# Mutating a nanobody against a Streptomyces globin

The site on this Streptomyces globin poses a problem of mixed chemistry. Its helices place nonpolar side chains beside acidic and basic ones, so a binder has to cover the nonpolar surface without burying a charge that has no partner.

Target sequence: MGRTQNATEDVSADGRDSRPVDVETMRATVRRLLSASAPPEAAELETLTQLLRGHIAVLIPEVQAAADAMPEDDIPRYCALACIGEAHRKVGIDAGPGLPNQLAHARRLARVVNALVDHHESLG

Starting nanobody (VHH): DVQLVESGGGLVQAGGSLRLSCAASGFLIDDYPMYWGRQAPGKGREWVSGIHPEPGRSAYASSVKGRFTISRDNAKNTLYLQMNNLKPEDTALYYCVKVRRGSAAPPGDKDKNYYWGQGTQVTVSS

Predicted complex (target, then binder):
């Protein structure tokens, strides 16, 4: 889990170190869904889904800011912006009913988080 | 160990076509953003194309858009670059490129954020 955001004004005023992206925690959430030996049970799946949504919400502005600092026709920039667009779309899609559909949805969100972290690290 | 082995380069007349391949090992290509880069004689490296792992969106440098197509075959773990209507200006060493995962690179050292293959030479004669 990354650091909790303090008051909004503190984050704006201090900017530099008040809220670092916690890549290790985000990758761990992803591995639980994509690489684990056993799938999560329903209660854990609900928690993981909410963690992934939170990770995406943190990552989008970070990746957007990094992409905005790059030349307009840069290829890694284009790929990062495409990833942000897909993140918005995937977050907006409701999971189907039942545990298998909820698991598939969480795994799609996990792949989005993994890709956003890749862009965060490579553009960085 | 990560390996990227490019092939399919060669000598071709202007207007011709080539298909480059990049056999990847040590990772799954559908888990990472993948790119083609190139380096022309006497010039620096430049990005040519990129493909995002999901949903497989692609991007192209303006100089190659409409002529080049990036794609991948996940079953073969292979990245492709179809190059049509080749021009002498496309002459370059072409590299398959993968984003590097792990601890963030030090500030100011962003070139170490990528693994580059050894490259395959494309020469376009007029």
């Amino acid at each position: 889990m990354g650091r909790t955001q303090n008051a909004t004004e503190d984050v704006s005023a201090d900017g530099r170190d008040s809220r670092p992206v916690d890549v290790e925690t985000m990758r761990a959430t992803v591995r639980r869904l994509l690489s684990a030996s056993a799938p999560p049970e329903a209660a854990e799946l609900e928690t993981l889904t909410q963690l992934l949504r939170g990770h995406i919400a943190v990552l989008i502005p970070e990746v957007q800011a990094a992409a905005d600092a790059m030349p307009e026709d840069d290829i890694p920039r284009y790929c990062a912006l495409a990833c942000i667009g897909e993140a918005h779309r995937k977050v907006g899609i409701d999971a189907g009913p039942g545990l298998p559909n909820q698991l598939a949805h969480a795994r799609r969100l996990a792949r989005v988080v993994n890709a956003l972290v890749d862009h965060h690290e490579s553009l960085g | 160990d990560v390996q990227l082995v490019e092939s399919g380069g060669g000598l071709v007349q202007a207007g011709g076509s080539l298909r480059l391949s990049c056999a990847a090992s040590g990772f799954l290509i559908d888990d990472y953003p993948m790119y083609w880069g190139r380096q022309a004689p006497g010039k620096g490296r430049e990005w040519v194309s990129g493909i995002h792992p999901e949903p497989g969106r692609s991007a192209y440098a303006s100089s190659v858009k409409g002529r080049f197509t990036i794609s991948r075959d996940n079953a073969k773990n292979t990245l492709y670059l179809q190059m049509n209507n080749l021009k002498p200006e496309d002459t370059a060493l072409y590299y398959c490129v993968k984003v590097r995962r792990g601890s963030a690179a030090p500030p100011g050292d962003k070139d170490k954020n990528y693994y580059w293959g050894q490259g395959t030479q494309v020469t376009v004669s007029s």

All structures and outcomes here were computed, with each predicted complex judged at its interface, and none was measured. Numbering runs sequentially along each chain, not by an antibody scheme. Each design was made from, and compared with, the template, meaning the best binder up to that point.

## Arg57→His/Arg100→Tyr

Bearing Arg57→His/Arg100→Tyr, the binder was predicted to bind with about unchanged strength. In CDR2, His57 still packed on target Ala82 but traded a salt bridge with target Glu86 for a hydrogen bond to target Arg89, perhaps an even exchange. Position 100 in CDR3 only grazed target Glu121 with either side chain. The starting binder remained the template.

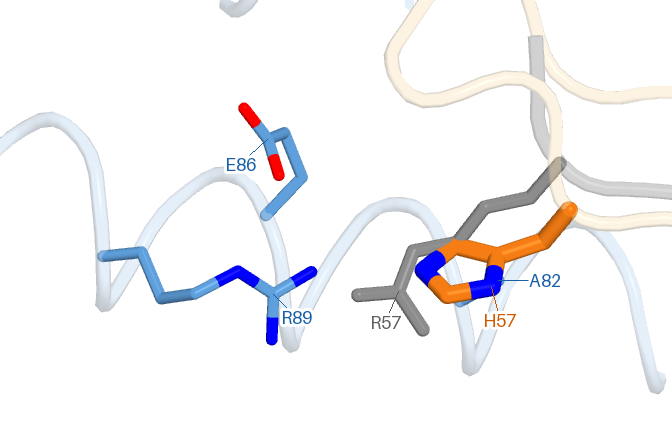
Arg57→His near target Ala82, Glu86 and Arg89, with the old side chain gray, the new one orange and target residues blue. Dashes in these pictures mark polar contacts in a single prediction; the discussion ignores those that don't recur across predictions.

## Tyr114→Val

In this binder, Tyr114→Val sharply reduced predicted binding and was not kept. The CDR3 tyrosine had packed on target Ser122, whereas the variant could not be placed reliably. A short, branched valine probably could not replace the reach and flat face of the ring.

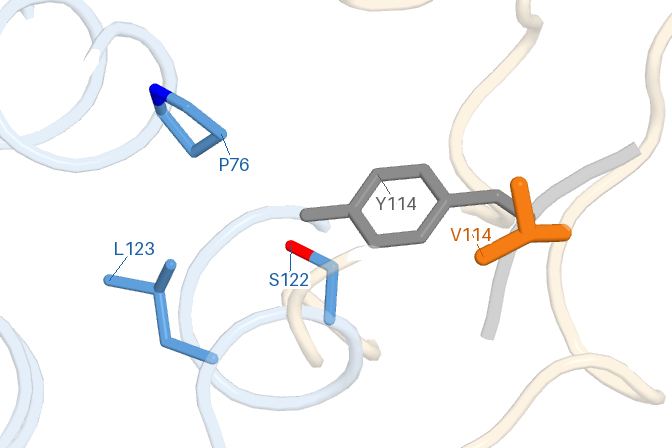
Tyr114→Val laid onto the template's pose, near target Pro76, Ser122 and Leu123.

## Ala59→Trp/Lys110→Pro

The predicted affinity conferred by Ala59→Trp/Lys110→Pro trailed the template's by far, with no dependable pose. Ala59 in CDR2 had sat against target Ile75 and Tyr78, and Lys110 in CDR3 had hydrogen-bonded to the backbone of target Leu123. Tryptophan may have crowded the first site, while proline had no donor to offer the second.

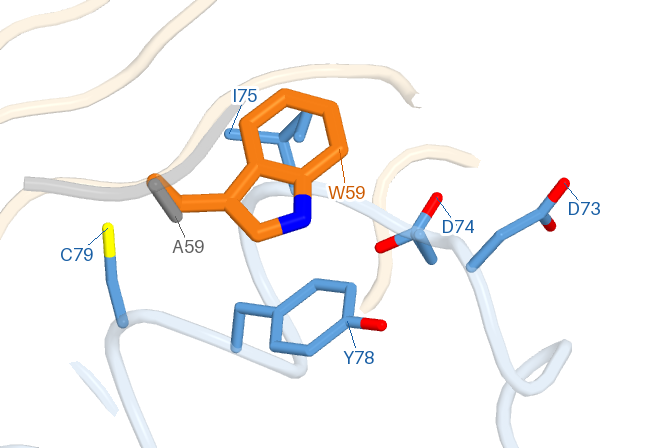
Ala59→Trp overlaid on the template's pose, beside target Ile75, Tyr78 and Cys79.

## Tyr35→Phe/Arg101→His

With Tyr35→Phe/Arg101→His, the binder was expected to bind much less strongly, and its placement was uncertain. Tyr35 in CDR1 had covered target Ile75, Pro76 and Cys79. Arg101 in CDR3 had formed a salt bridge with target Asp118 while packing on the like-charged target Arg27. Shorter, mostly neutral histidine would replace that bridge poorly, although losing the tyrosine hydroxyl could also have mattered.

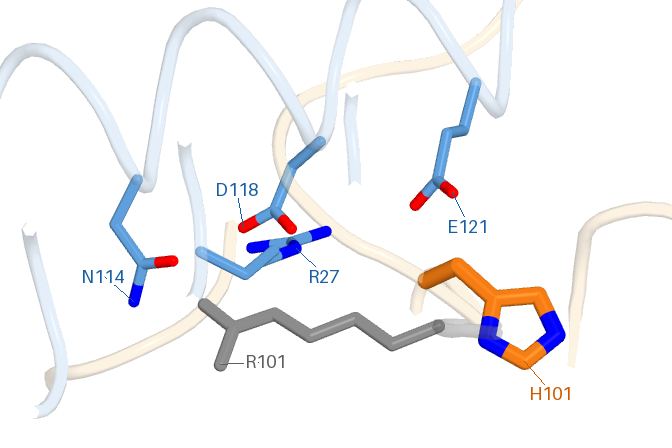
Arg101→His laid onto the template's pose, near target Arg27, Asn114 and Asp118.

## Tyr32→Leu/Pro33→Arg

The CDR1 pair Tyr32→Leu/Pro33→Arg reduced predicted binding. Position 32 stayed at the fringe of target Asp118. Pro33 had packed on target Asp118 and His119, whereas Arg33 packed on Cys79 and His119 and hydrogen-bonded to the latter. Binder Arg57 lost its packing on target Ala82, so the long new side chain may have disturbed the fit.

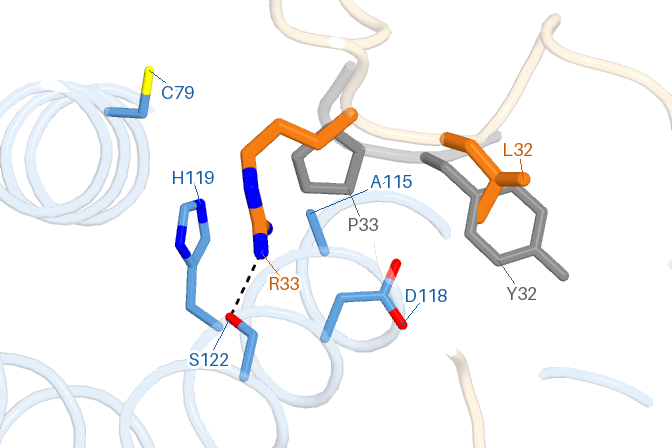
Pro33→Arg and Tyr32→Leu with target Cys79, Asp118 and His119.

## Tyr35→Arg/Glu54→Lys

The affinity modelled for Tyr35→Arg/Glu54→Lys fell far below the template's, and no reliable complex emerged. The first mutation put a charge where a ring had covered nonpolar target Ile75 and Pro76. The second reversed a CDR2 charge that had paired with target Lys90 and Arg111. Either could have been costly.

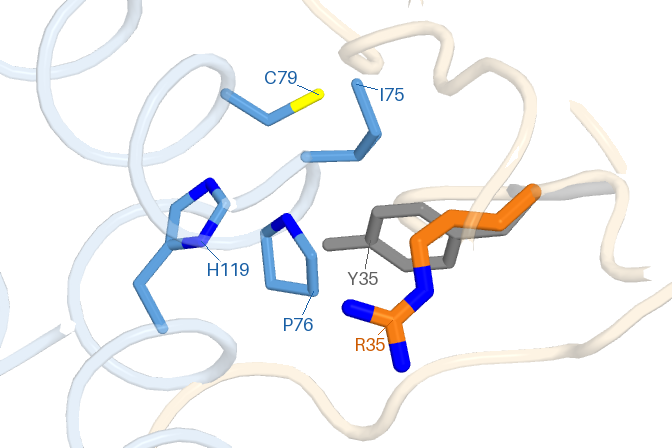
Tyr35→Arg overlaid on the template's pose, beside target Ile75, Pro76 and Cys79.

## Ala59→Ser/Arg101→Ser

Bearing Ala59→Ser/Arg101→Ser, the binder was predicted to bind far less strongly, without a trustworthy pose. Ser59 added a hydroxyl where alanine had met target Ile75 and Tyr78. Ser101 had neither the length nor the charge for the bridge to target Asp118, plausibly the greater loss.

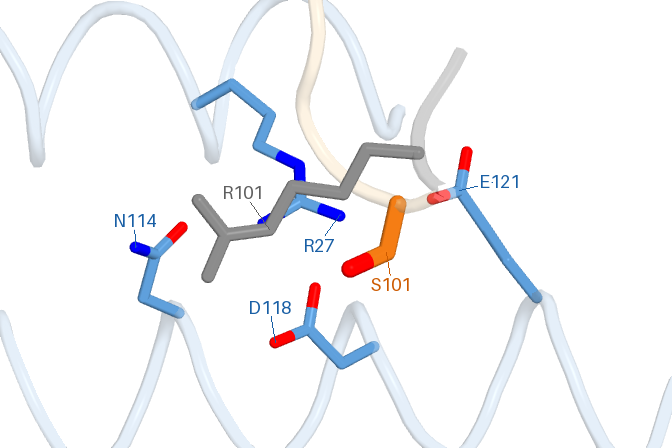
Arg101→Ser laid onto the template's pose, near target Arg27, Asn114 and Asp118.

## Arg100→Lys/Tyr114→His

In this binder, Arg100→Lys/Tyr114→His reduced computed binding and left the pose in doubt. Position 100 kept its charge and had scarcely reached target Glu121. Suspicion therefore fell on His114, whose smaller, more polar ring may not have matched tyrosine's packing on target Ser122.

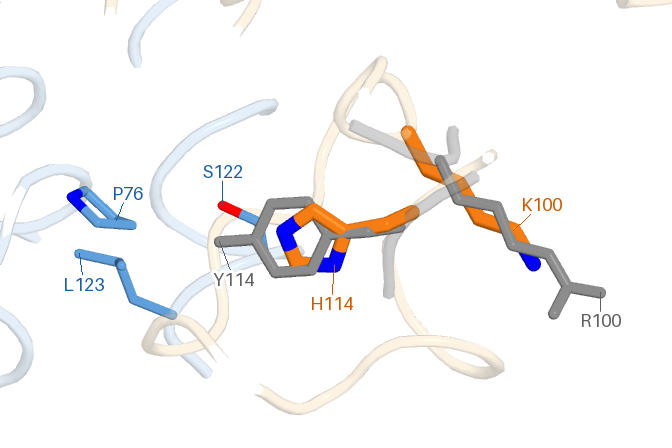
Tyr114→His and Arg100→Lys overlaid on the template's pose, near target Pro76, Ser122 and Leu123.

## Arg101→Gln/Asn113→His

The predicted affinity of Arg101→Gln/Asn113→His trailed that of the template. Neutral Gln101 lost the salt bridge and merely brushed target Arg27, Asp118 and Glu121. In CDR3, Asn113 had hydrogen-bonded to the backbone of target Glu121 and Ser122. His113 kept the Glu121 bond and the packing on Ser122, but not the bond to Ser122. Both polar losses may have contributed.

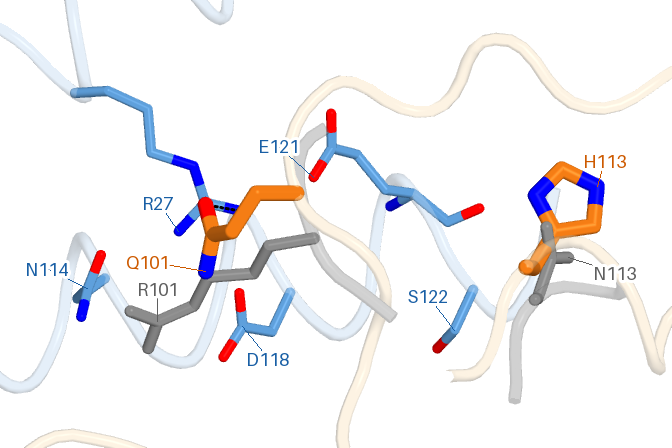
Arg101→Gln and Asn113→His with target Arg27, Asp118, Glu121 and Ser122.

## Pro33→Thr

Carrying Pro33→Thr, the binder was predicted to bind more strongly, and it became the template. Packing shifted from target Asp118 and His119 to Cys79 and His119, and the gain came even though binder Arg57 lost its bridge to target Glu86. Arg33 had reached the same residues, so threonine's compact size may have been what suited this spot.

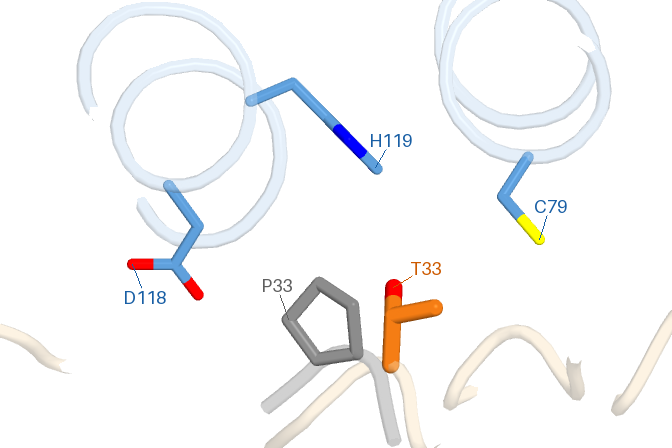
Pro33→Thr with target Cys79, Asp118 and His119.

## Arg101→Glu/Asn113→Phe

On the Thr33 template, Arg101→Glu/Asn113→Phe greatly reduced predicted binding and gave no credible pose. Arg101 had bridged to target Asp118 and packed on target Arg27 and Asn114. Glutamate would be expected to repel Asp118, and phenylalanine could not supply asparagine's hydrogen bonds to the target backbone.

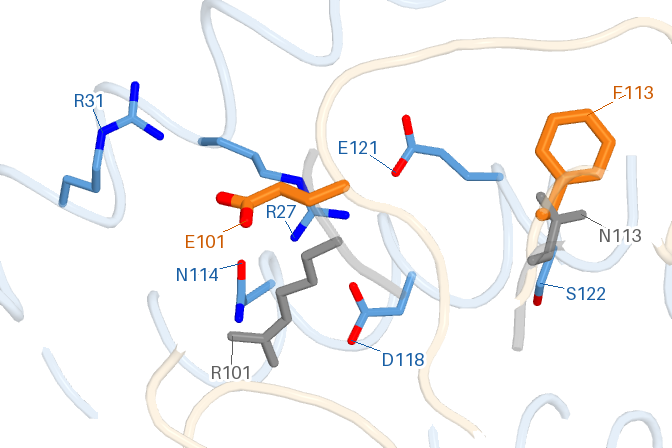
Arg101→Glu and Asn113→Phe near target Arg27, Asp118, Glu121 and Ser122.

## Glu54→Lys/Arg101→Lys

The affinity computed for Glu54→Lys/Arg101→Lys lay far below the template's, with the complex poorly defined. Lys54 brought a positive charge where glutamate had paired with target Arg111. Lys101 kept the charge suited to target Asp118 but lacked arginine's broad guanidinium group. The charge reversal obscured whether lysine could serve at 101.

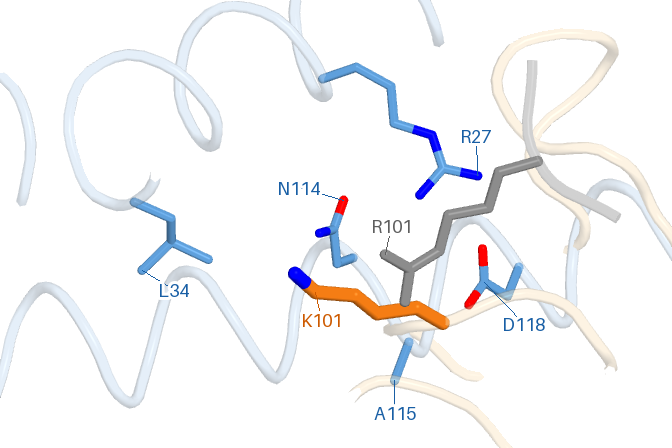
Arg101→Lys laid onto the template's pose, near target Arg27, Asn114 and Asp118.

## Pro55→Gly/Arg57→Phe

Bearing Pro55→Gly/Arg57→Phe, the binder was expected to bind more strongly, and both mutations were carried forward. Gly55 gave up proline's packing on target Glu86. Arg57, by then without its salt bridge, had lain near target Arg89, and Phe57 removed that like-charge pairing while still packing on target Ala82. Less repulsion or a more flexible CDR2 could account for the gain.

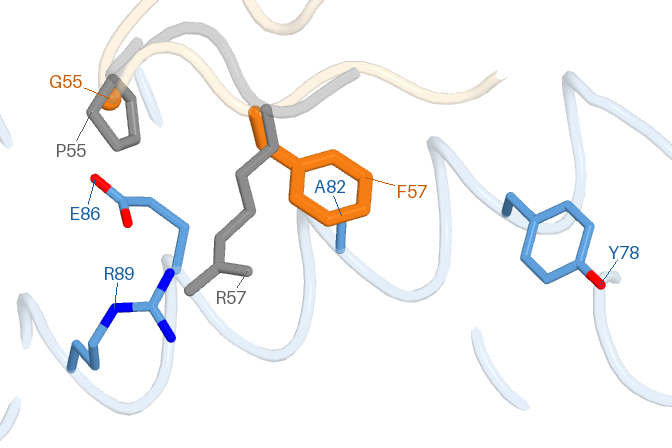
Arg57→Phe and Pro55→Gly with target Tyr78, Ala82, Glu86 and Arg89.

## His52→Ile/Asp109→Ser

In this binder, His52→Ile/Asp109→Ser boosted predicted binding, giving a new template. In CDR2, His52 had packed on target Cys83 and Glu86, whereas Ile52 met Cys79, Ala82 and Cys83, a plausible match for an aliphatic side chain. Position 109 in CDR3 had no lasting target contact either way, though an indirect role remained possible.

The pose also shifted. Binder Asp31 gained packing on target Arg111, binder Pro53 packed on target Ala115, and binder Thr33 hydrogen-bonded to target His119.

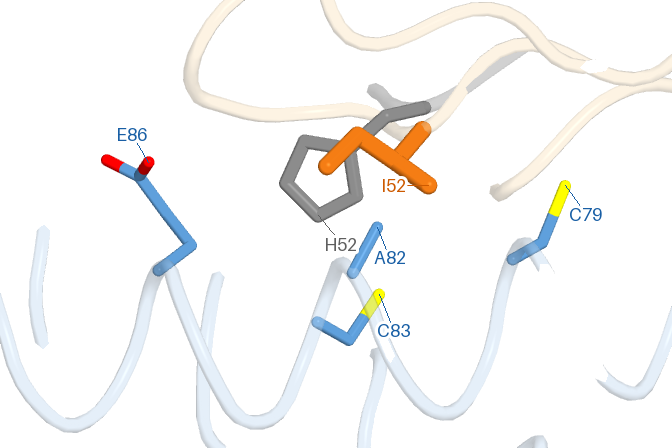
His52→Ile with target Cys79, Ala82, Cys83 and Glu86.

## Thr33→Ile/Tyr35→Asp

The predicted affinity conferred by Thr33→Ile/Tyr35→Asp trailed the template's by far, and the binder had no settled placement. Isoleucine lacked the hydroxyl suited to bonding with target His119. Aspartate put a charge where tyrosine had covered target Ile75, Pro76 and Cys79, probably a poor exchange.

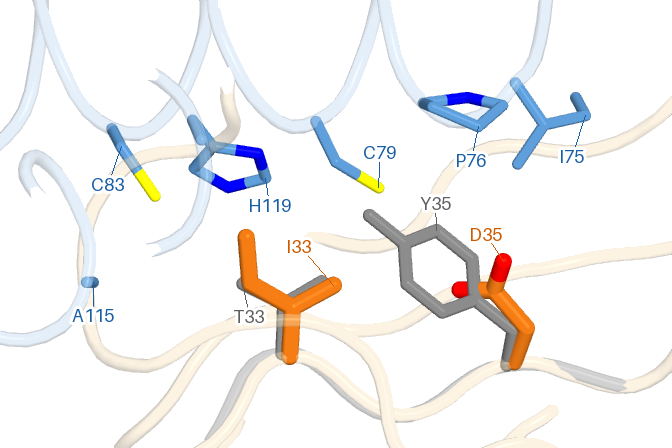
Tyr35→Asp and Thr33→Ile overlaid on the template's pose, near target Ile75, Pro76, Cys79 and His119.

## Gly50→Phe/Asn113→Ser

With Gly50→Phe/Asn113→Ser, the binder was predicted to bind much less strongly. Gly50 in CDR2 had only skimmed target Ile75 and Cys79, while Phe50 packed on Ala82, Cys83 and Glu86 in a different pose, suggesting that the original had no room for a ring. Ser113 still packed on target Ser122 but lost the hydrogen bond to its backbone.

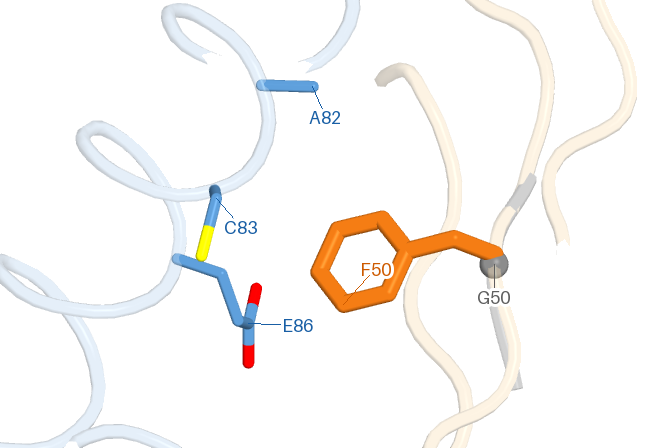
Gly50→Phe with target Ala82, Cys83 and Glu86, the template laid onto the new pose.

## Asp30→Glu/Phe57→Gly

In this binder, Asp30→Glu/Phe57→Gly boosted predicted binding, and both were kept. In CDR1, Asp30 had hardly reached target Arg111, while the longer Glu30 formed a salt bridge with it. Binder Asp31 went from packing on Arg111 to a salt bridge as well. Its hydrogen bond to target Asn114 gave way to a backbone one, and binder Arg101 also bonded to Asn114.

Gly57 surrendered packing on target Tyr78 and Ala82, and binder Ile52 lost contact with target Cys83. The new polar contacts may have outweighed those losses, but neither mutation was tested alone.

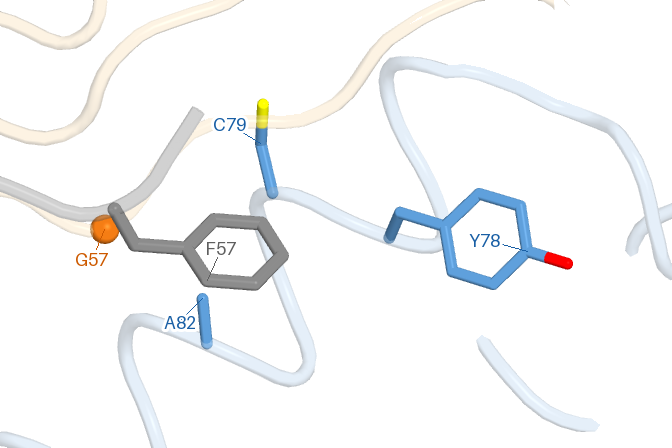
Phe57→Gly with target Tyr78, Cys79 and Ala82.

## The resulting nanobody

That last design was the best overall, with a confidently modelled interface and far stronger predicted binding than the start. Its net changes were Asp30→Glu/Pro33→Thr/His52→Ile/Pro55→Gly/Arg57→Gly/Asp109→Ser.

Final sequence: DVQLVESGGGLVQAGGSLRLSCAASGFLIEDYTMYWGRQAPGKGREWVSGIIPEGGGSAYASSVKGRFTISRDNAKNTLYLQMNNLKPEDTALYYCVKVRRGSAAPPGSKDKNYYWGQGTQVTVSS

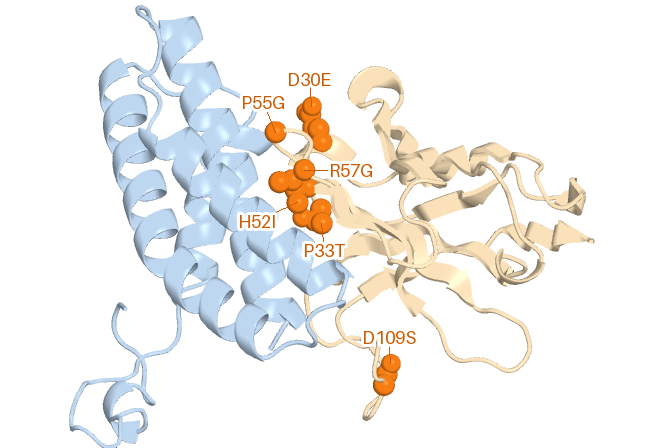
The final complex, with the target pale blue, the binder pale orange and side chains that differ from the start as orange spheres.

## What the target wants

The predictions favored nonpolar cover for target Ile75, Pro76, Tyr78, Cys79 and Ala82, supplied by binder Tyr35, framework Trp47, Ile52 and Ala59. Beside these, position 33 did best as a compact threonine, packing on target Cys79 and hydrogen-bonding to target His119.

Around that patch they favored matched charges: acidic binder residues at 30, 31 and 54 for target Arg111, and arginine at 101 for target Asp118. Binder Asn113 and Tyr114 held target Ser122 through hydrogen bonds and packing. Positions 55 and 57 needed no side chain in the final pose.

The predictions argued against shrinking Tyr114 and, less firmly because the mutations came in pairs, against a charge at 35, lysine at 54, bulk at 50 or 59, and replacing Arg101 or Asn113.